An arginine projected from a helix of the target, a STAS/SEC14 domain-containing protein from an unclassified Sphingomonas, with a glutamate one turn away and hydrophobic side chains close by. Facing it was an antibody Fv. All structures and binding outcomes described here were computational estimates, and none was measured.

Target sequence: MSDTTQKFTVRYDAGSRTLHWRMAGFWNPEDVTAFALAMRAAVEPLGDPTPQMRGLCDSRDFPVQSAEVAQALGHLNRMIQSVRRGPTAIVVGSMMNKLQAERALQSPNLRVFLDMEEARAWLDQHALQ

Starting Fv: VH: QVQLVQSGGGVVQPGRSLKLSCLASGYNITDHEANWVKQRPGRGLEWIGRIDSKTGGTHYNQDFKDRFTISRDKSKNTLYLQMNSLRPEDTAVYYCAREENNALADWGQGTLVTVSS VL: DIQMTQSPSTLSASVGDRVTITCKASENILNFLSWYQQKPGKAPKLLIYGASNLQTGVPSRFSGSGSGTDFTLTISSLQPDDFATYYCGQSFIFTVTFGQGTKVEVK

Predicted structure:
């Protein structure tokens, strides 16, 4: 039986220099806090300045969230983008989710996709310094 | 049980350097992040920076980044603050603190540094 | 850079009073807010972490509330040991910033 109750995962892969995260299910504000801690734990050990890295988010199982959660995630994204440099690809499960993500996650070098392979291709086009 | 015992302070002339020490006991420094905090006489708390003792990764307050360096020695369970090009405004008590639950949970006793002309 | 603003700067109170201290963040910091107590000549002591969680060994008359940008430390019935300076501190994403402090002194 696979564990389907896990609401997120975060992992940095040093070999590909890619921060991977997955988001799933309906969240409450406490889930955003736990996610923020996981994101910090993945990035903070890399030091200051943080090395350039790719970001790849799998949010295909992440439904439209409450306004409160969406606003908190948008703010968290802005804070992380202020310290993490490089392209970020967000993969979503529907056009509705794409529109919400684009409103909430307005950042340079961040792009939202419906298709995982398109997201990977786009990330591969960016050279990291 | 957790104790942070600080040393290395004193009176120094402007322009000189000083290295502060923070000896941890009751836990392994690789299990918790550590922070340094400055407090000028009669003033509030000012964060200097943080270190992840397992990796050596650091983050700094921009005001200190060019002159202060945080490091550690895992084998001695000790944290350090290297202060260079000291100025009179660096006169302060310096604290090391162990981080737990994203808060500064345990504090050293503080080390007074006086930079006098 | 996240700014933390405490109010009031100084508060005069009597033993038995209910004391409230507020802390406002310049940006949403979720619940990454801690409260510290400091007495003259001593290191700060953690009272509250995660906005509302009481640190081990801290008396239950201390409580914290709030999230986002507005936070409150409450002392339900002030005791003689509680005359001190209180600081809030945020630890959201990589940096730490403290409020300027609130001195609670004898009325």
């Amino acid at each position: 039986m696979s564990d389907t109750t896990q609401k997120f995962t975060v992992r940095y892969d040093a070999g590909s220099r890619t921060l991977h995260w997955r988001m799933a299910g309906f969240w409450n504000p406490e889930d955003v806090t736990a996610f923020a801690l996981a994101m910090r734990a993945a990035v903070e050990p890399l030091g200051d300045p943080t090395p350039q890295m790719r970001g790849l988010c799998d949010s295909r199982d992440f439904p439209v969230q409450s306004a409160e959660v969406a606003q908190a995630l948008g703010h968290l994204n802005r804070m992380i983008q202020s310290v993490r440099r490089g392209p970020t690809a967000i993969v979503v499960g529907s056009m509705m989710n794409k529109l919400q993500a684009e409103r909430a996650l307005q950042s340079p070098n961040l792009r939202v996709f419906l298709d995982m392979e398109e997201a990977r291709a786009w990330l591969d086009q960016h050279a990291l310094q | 049980q957790v104790q942070l015992v600080q040393s290395g302070g004193g009176v120094v002339q402007p322009g000189r350097s000083l290295k502060l020490s923070c000896l941890a006991s009751g836990y392994n420094i690789t299990d918790h992040e550590a922070n340094w905090v400055k407090q000028r006489p009669g003033r509030g708390l000012e964060w200097i920076g943080r270190i992840d003792s397992k990796t050596g990764g650091t983050h700094y307050n921009q005001d200190f980044k060019d002159r202060f360096t945080i490091s550690r020695d895992k084998s001695k369970n000790t944290l350090y603050l290297q202060m260079n090009s000291l100025r009179p405004e660096d006169t302060a008590v310096y604290y090391c603190a162990r981080e737990e639950n994203n808060a500064l949970a345990d504090w050293g006793q503080g080390t007074l540094v006086t930079v006098s002309s | 850079d996240i700014q933390m603003t405490q109010s009031p700067s100084t508060l005069s109170a009597s033993v038995g009073d209910r004391v409230t201290i507020t802390c406002k963040a310049s940006e949403n910091i979720l619940n990454f807010l801690s409260w510290y107590q400091q007495k003259p000549g001593k290191a700060p002591k953690l009272l509250i972490y995660g906005a509302s969680n009481l640190q081990t060994g801290v008396p239950s008359r201390f409580s914290g509330s709030g999230s986002g940008t507005d936070f409150t430390l409450t002392i339900s019935s002030l005791q003689p040991d509680d005359f001190a300076t209180y600081y809030c501190g945020q630890s959201f994403i990589f940096t730490v910033t403290f409020g300027q402090g609130t001195k609670v002194e004898v009325k």

Numbering ran sequentially along each chain rather than by an antibody scheme, and binder residues are marked heavy or light. In the starting model, the arginine, target R40, formed salt bridges with heavy E33 and E99, while target E44 paired with heavy R50. Each mutant was built from and compared with the working design, the best one up to that point.

The first mutant combined heavy T55S and light N31D. The threonine, in CDR-H2, had rested on target P45 and hydrogen-bonded to its backbone, while the CDR-L1 asparagine only grazed target T33. With both introduced, predicted binding held steady. Serine scarcely reached the proline, and aspartate stayed as marginal as its predecessor, suggesting that neither position bore much load.

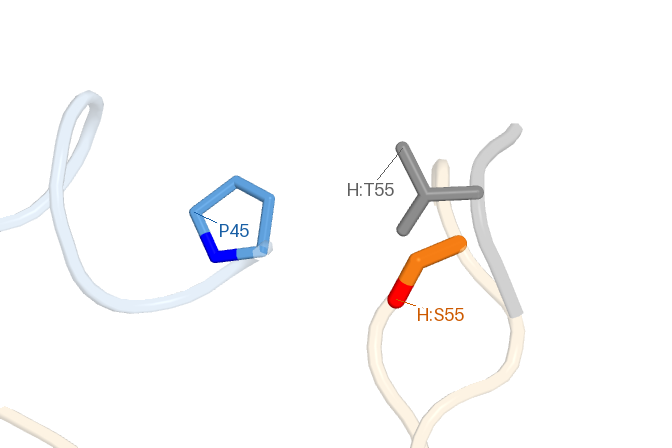
Heavy T55S beside target P45, with the old side chain gray, the new one orange and the target blue. Here and below, any dashes link polar atoms that lie close in one sampled model; the text goes by what most predictions agree on, which may be fewer bonds.

Heavy T55N replaced the same threonine at target P45 with an amide. Its computed binding was on par with that of the working design. Asparagine kept the packing without the hydrogen bond, so that bond again appeared dispensable.

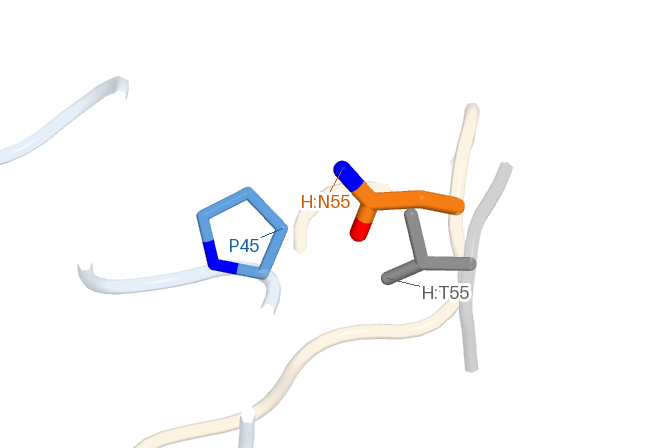
Heavy T55N beside target P45.

Heavy E33T removed a CDR-H1 salt bridge to target R40, while light F32Y added a hydroxyl to a CDR-L1 ring lying on target T33, A36 and L37. The pair showed a loss in predicted affinity. Threonine hydrogen-bonded to target E44, and tyrosine kept the ring's contacts while bonding to the backbone of target T33. These bonds may not have repaid the lost charge pair or the cost of burying a hydroxyl.

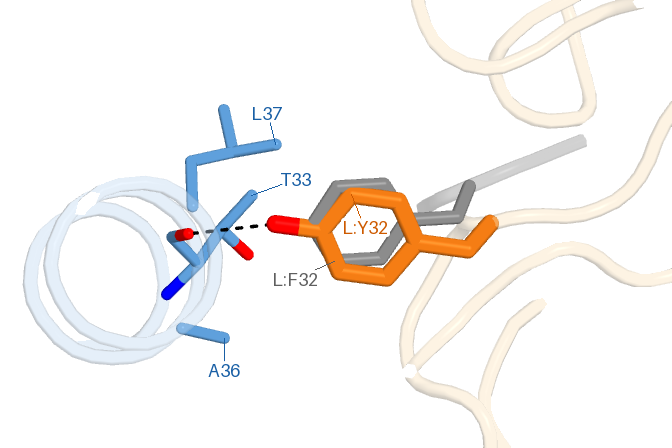
Light F32Y against target T33, A36 and L37.

Heavy E33D shortened that same partner of target R40, and light F94Y altered the CDR-L3 ring nestled among target R40, V43, E44 and V83. This mutant was predicted to bind more loosely. The Fv adopted a different pose, with aspartate pairing with target R78 and tyrosine touching target P29 and A72. One or both substitutions presumably made the original arrangement less favorable.

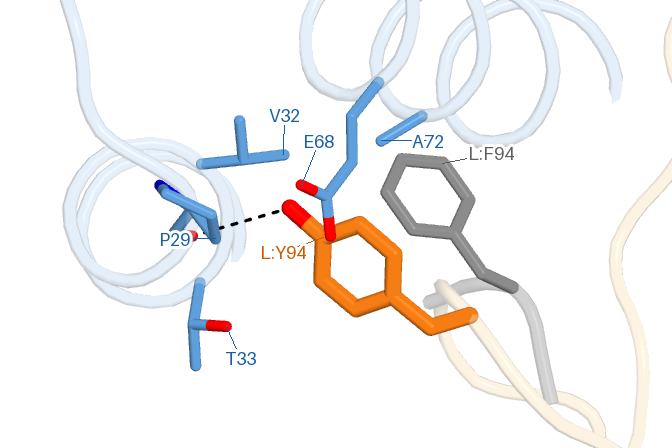
Light F94Y in an overlay of the two binders, with target P29, V32, T33, E68 and A72.

Light F32Y and F94I changed both the ring over target A36 and the ring beside target V43. Given these substitutions, the binder was expected to bind far worse. No reliable complex emerged, so new contacts could not be read. Branched isoleucine may have filled the broad space of a phenyl ring poorly, although the tyrosine could also have contributed.

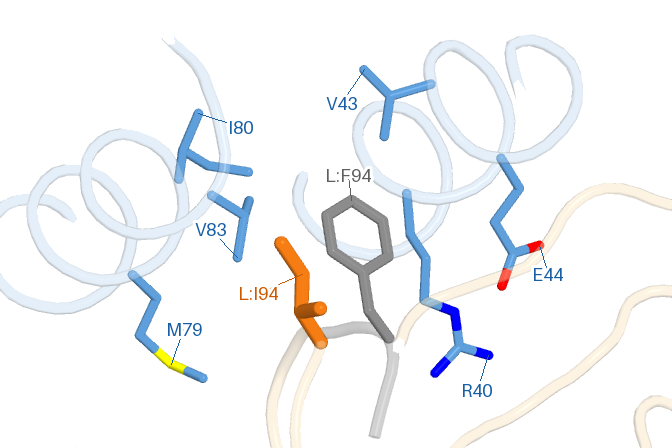
Light F94I among target R40, V43, E44, M79, I80 and V83.

Heavy D52W put a large indole in CDR-H2, where aspartate had merely brushed target P45. Modelled recognition of the target continued essentially unaltered. Tryptophan lay against target R40, E44 and P45, but heavy E33 lost its salt bridge, so the gains and losses may have cancelled.

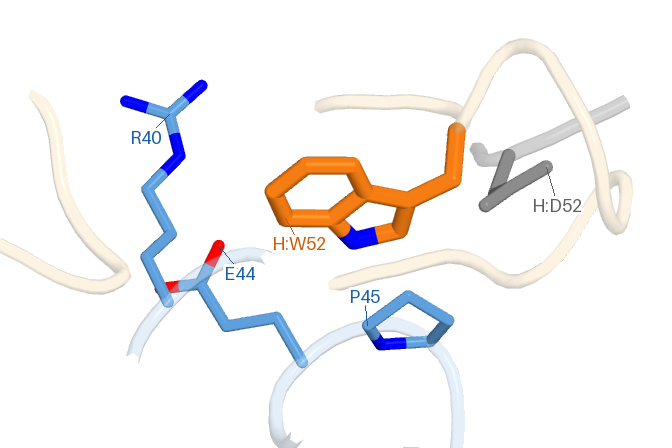
Heavy D52W with target R40, E44 and P45.

Heavy R50Y removed the CDR-H2 salt bridge to target E44, and light F94V shrank the side chain contacting target V43 and V83. Introducing them gave far looser predicted binding. The Fv could not be placed with confidence. Both old residues had touched target E44, so the pair may have stripped charge complementarity and packing from the same spot.

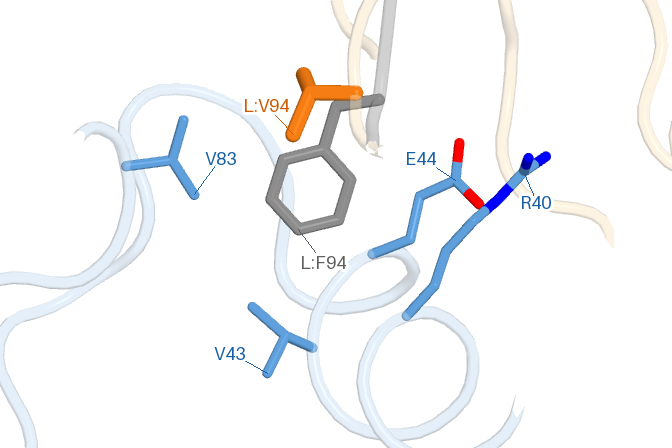
Light F94V overlaid on the working design's pose, with target R40, V43, E44 and V83.

Heavy T58I changed a CDR-H2 residue whose backbone bonded to that of target D48, and came with light F32Y at the ring over target A36 and L37. This mutant's computed binding was much weaker than the working design's, with no dependable pose to inspect. Every mutant containing light F32Y had fared poorly, which cast suspicion on the hydroxyl, but it was never tested alone.

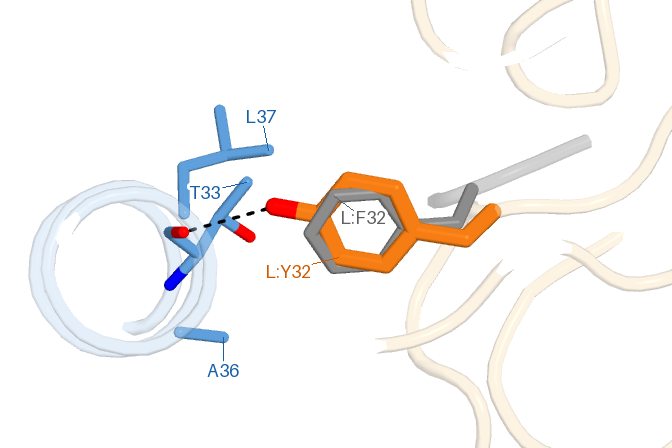
Light F32Y with target T33, A36 and L37.

Heavy E100G deleted a CDR-H3 side chain that had no consistent contact with the target. The calculation showed no appreciable change in affinity. Glycine made no lasting contact either, as might be expected of a position outside the interface.

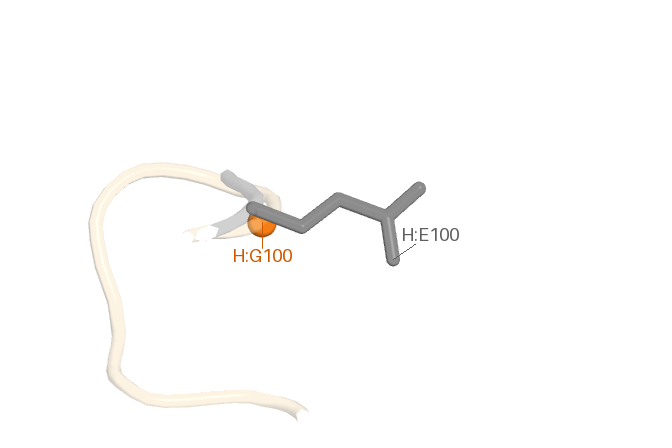
Heavy E100G, with no target residue near enough to draw.

Light E27P removed a CDR-L1 salt bridge to target R78, while light F94L put an aliphatic group in place of the ring beside target V43 and V83. The prediction was a far looser binder, and no trustworthy pose was found. Proline may have distorted its loop, or leucine may have lacked the flat surface that the ring supplied.

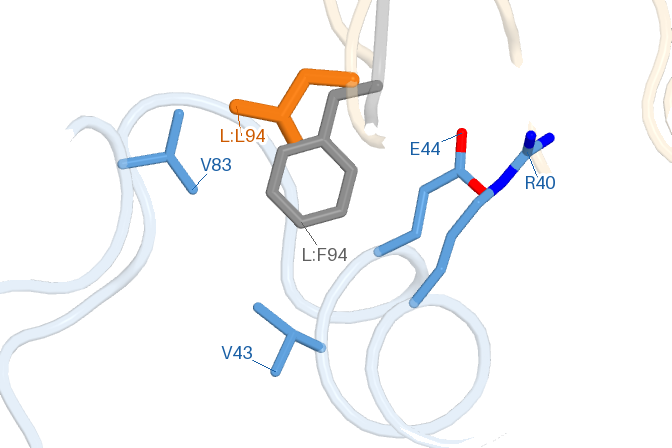
Light F94L overlaid on the working design's pose, with target R40, V43, E44 and V83.

Light E27M replaced the same partner of target R78, and light S91R lengthened a CDR-L3 residue whose backbone bonded to target R40. With these, the binder was expected to bind better, and it became the working design. Methionine settled on target M79. Arginine kept the backbone bond, lay along target R40 and formed a salt bridge with target E44, which plausibly offset the repulsion between like charges. Target R40 lost its bridge to heavy E33 but gained hydrogen bonds to heavy N102 and the backbone of light F92.

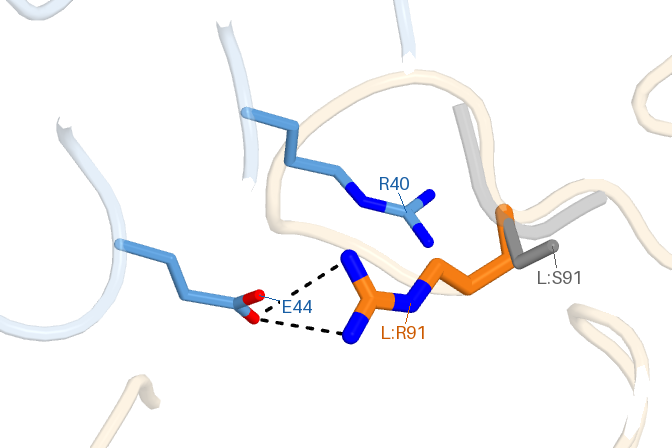
Light S91R with target R40 and E44.

Light M27L altered the new contact with target M79, while light F32W enlarged the ring on target T33, A36 and L37. Predicted recognition deteriorated sharply. No convincing complex was available to explain this, though an indole may have been too bulky against the helix.

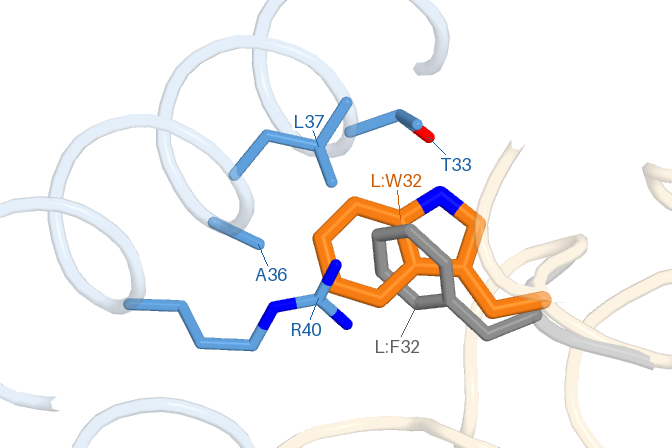
Light F32W overlaid on the working design's pose, with target T33, A36, L37 and R40.

Light M27E restored glutamate in place of the methionine on target M79, and light F92Y added a hydroxyl to the CDR-L3 ring on target L76 and M79. Introducing both gave tighter predicted binding, and both were carried forward. Glutamate hardly reached target M79, while tyrosine kept the ring's packing and backbone bond to target R40. Heavy H59 gained contact with target G47, but these small shifts did not clearly explain the improvement.

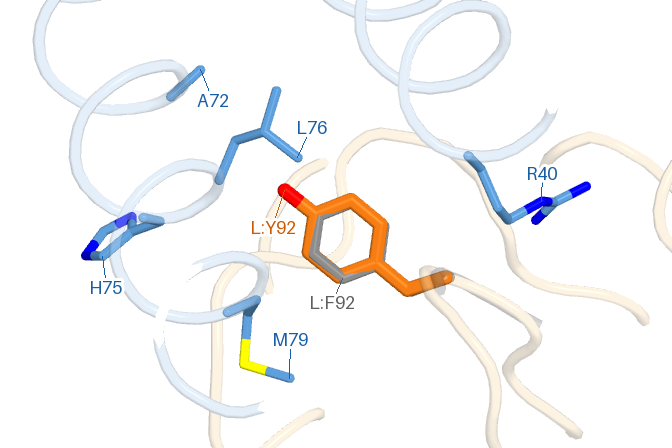
Light F92Y with target R40, A72, H75, L76 and M79.

Heavy R50Y again removed a salt bridge to target E44, this time with light L30V, which trimmed a CDR-L1 residue touching target V32. Computed binding was far weaker than that of the working design, and the pose was uncertain. A similar result with two different companion substitutions suggested that heavy R50 mattered, without isolating it.

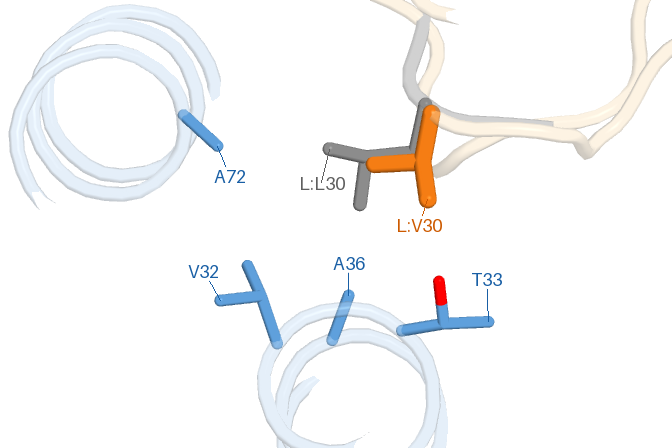
Light L30V overlaid on the working design's pose, with target V32, T33, A36 and A72.

Light R91H exchanged the arginine spanning target R40 and E44 for a shorter, mostly neutral ring. The result was a loss in predicted affinity. Histidine retained only the backbone bond, and light Y92 lost its own bond to target R40. Heavy E33 regained its salt bridge, apparently without compensating. This lone substitution pointed to the value of arginine's reach and charge.

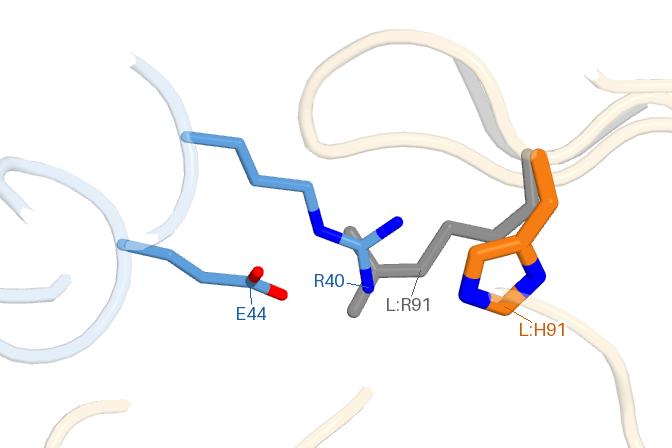
Light R91H with target R40 and E44.

Light I93V took one carbon from a CDR-L3 side chain resting on target M79. The mutant was predicted to bind more tightly and became the working design. Valine kept that contact, while heavy D52 packed against target P45 and heavy T55 bonded to the proline's backbone. Light N28 and Y92 gave up packing on target H75 and L76, respectively. The smaller residue may have let the Fv settle a little differently.

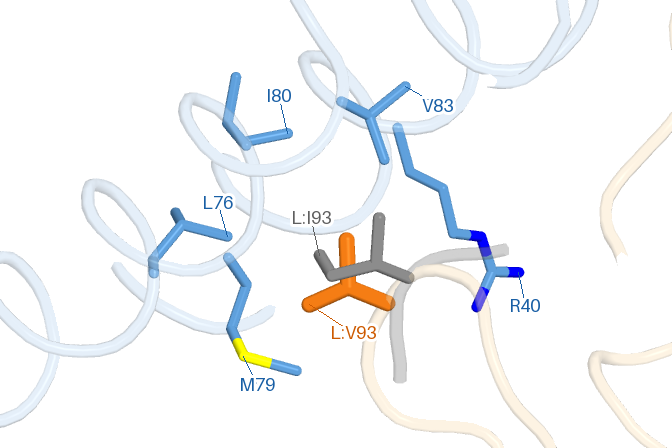
Light I93V with target R40, L76, M79, I80 and V83.

The best design overall carried light S91R, F92Y and I93V, with the heavy chain unchanged. Its interface was modelled with confidence, and its predicted binding was far better than that of the starting Fv.

Final Fv: VH: QVQLVQSGGGVVQPGRSLKLSCLASGYNITDHEANWVKQRPGRGLEWIGRIDSKTGGTHYNQDFKDRFTISRDKSKNTLYLQMNSLRPEDTAVYYCAREENNALADWGQGTLVTVSS VL: DIQMTQSPSTLSASVGDRVTITCKASENILNFLSWYQQKPGKAPKLLIYGASNLQTGVPSRFSGSGSGTDFTLTISSLQPDDFATYYCGQRYVFTVTFGQGTKVEVK

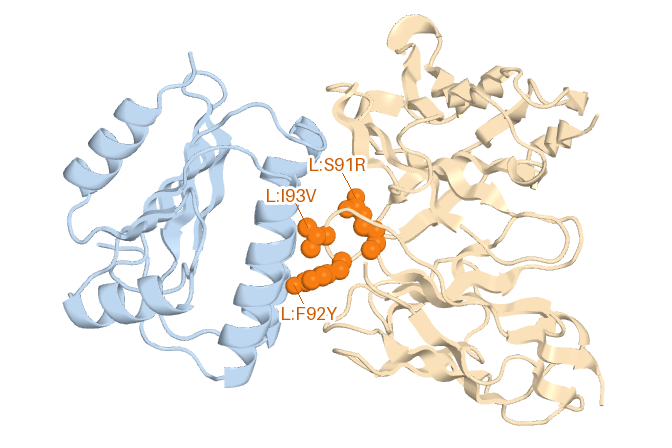
The final complex, with the target pale blue, the binder pale orange and side chains differing from the start as orange spheres.

Taken together, the predictions favored a binder organized around target R40 and E44. Long, positive side chains at light 91 and heavy 50 paired with the glutamate, while heavy N102 and the backbones of light 91 and 92 hydrogen-bonded to the target's arginine. Beside target M79, the preferred design had valine at light 93 and tyrosine at light 92, although the tyrosine's benefit was not separated from the return of light E27. Phenylalanines at light 32 and 94 covered the hydrophobic patches around target A36 and V43.

Heavy 52, 55 and 100 tolerated the substitutions tried but offered no predicted gain. The models argued against histidine at light 91 and, on the less direct evidence of paired substitutions, against tyrosine at heavy 50, a larger or more polar ring at light 32, and an aliphatic or hydroxyl-bearing side chain at light 94.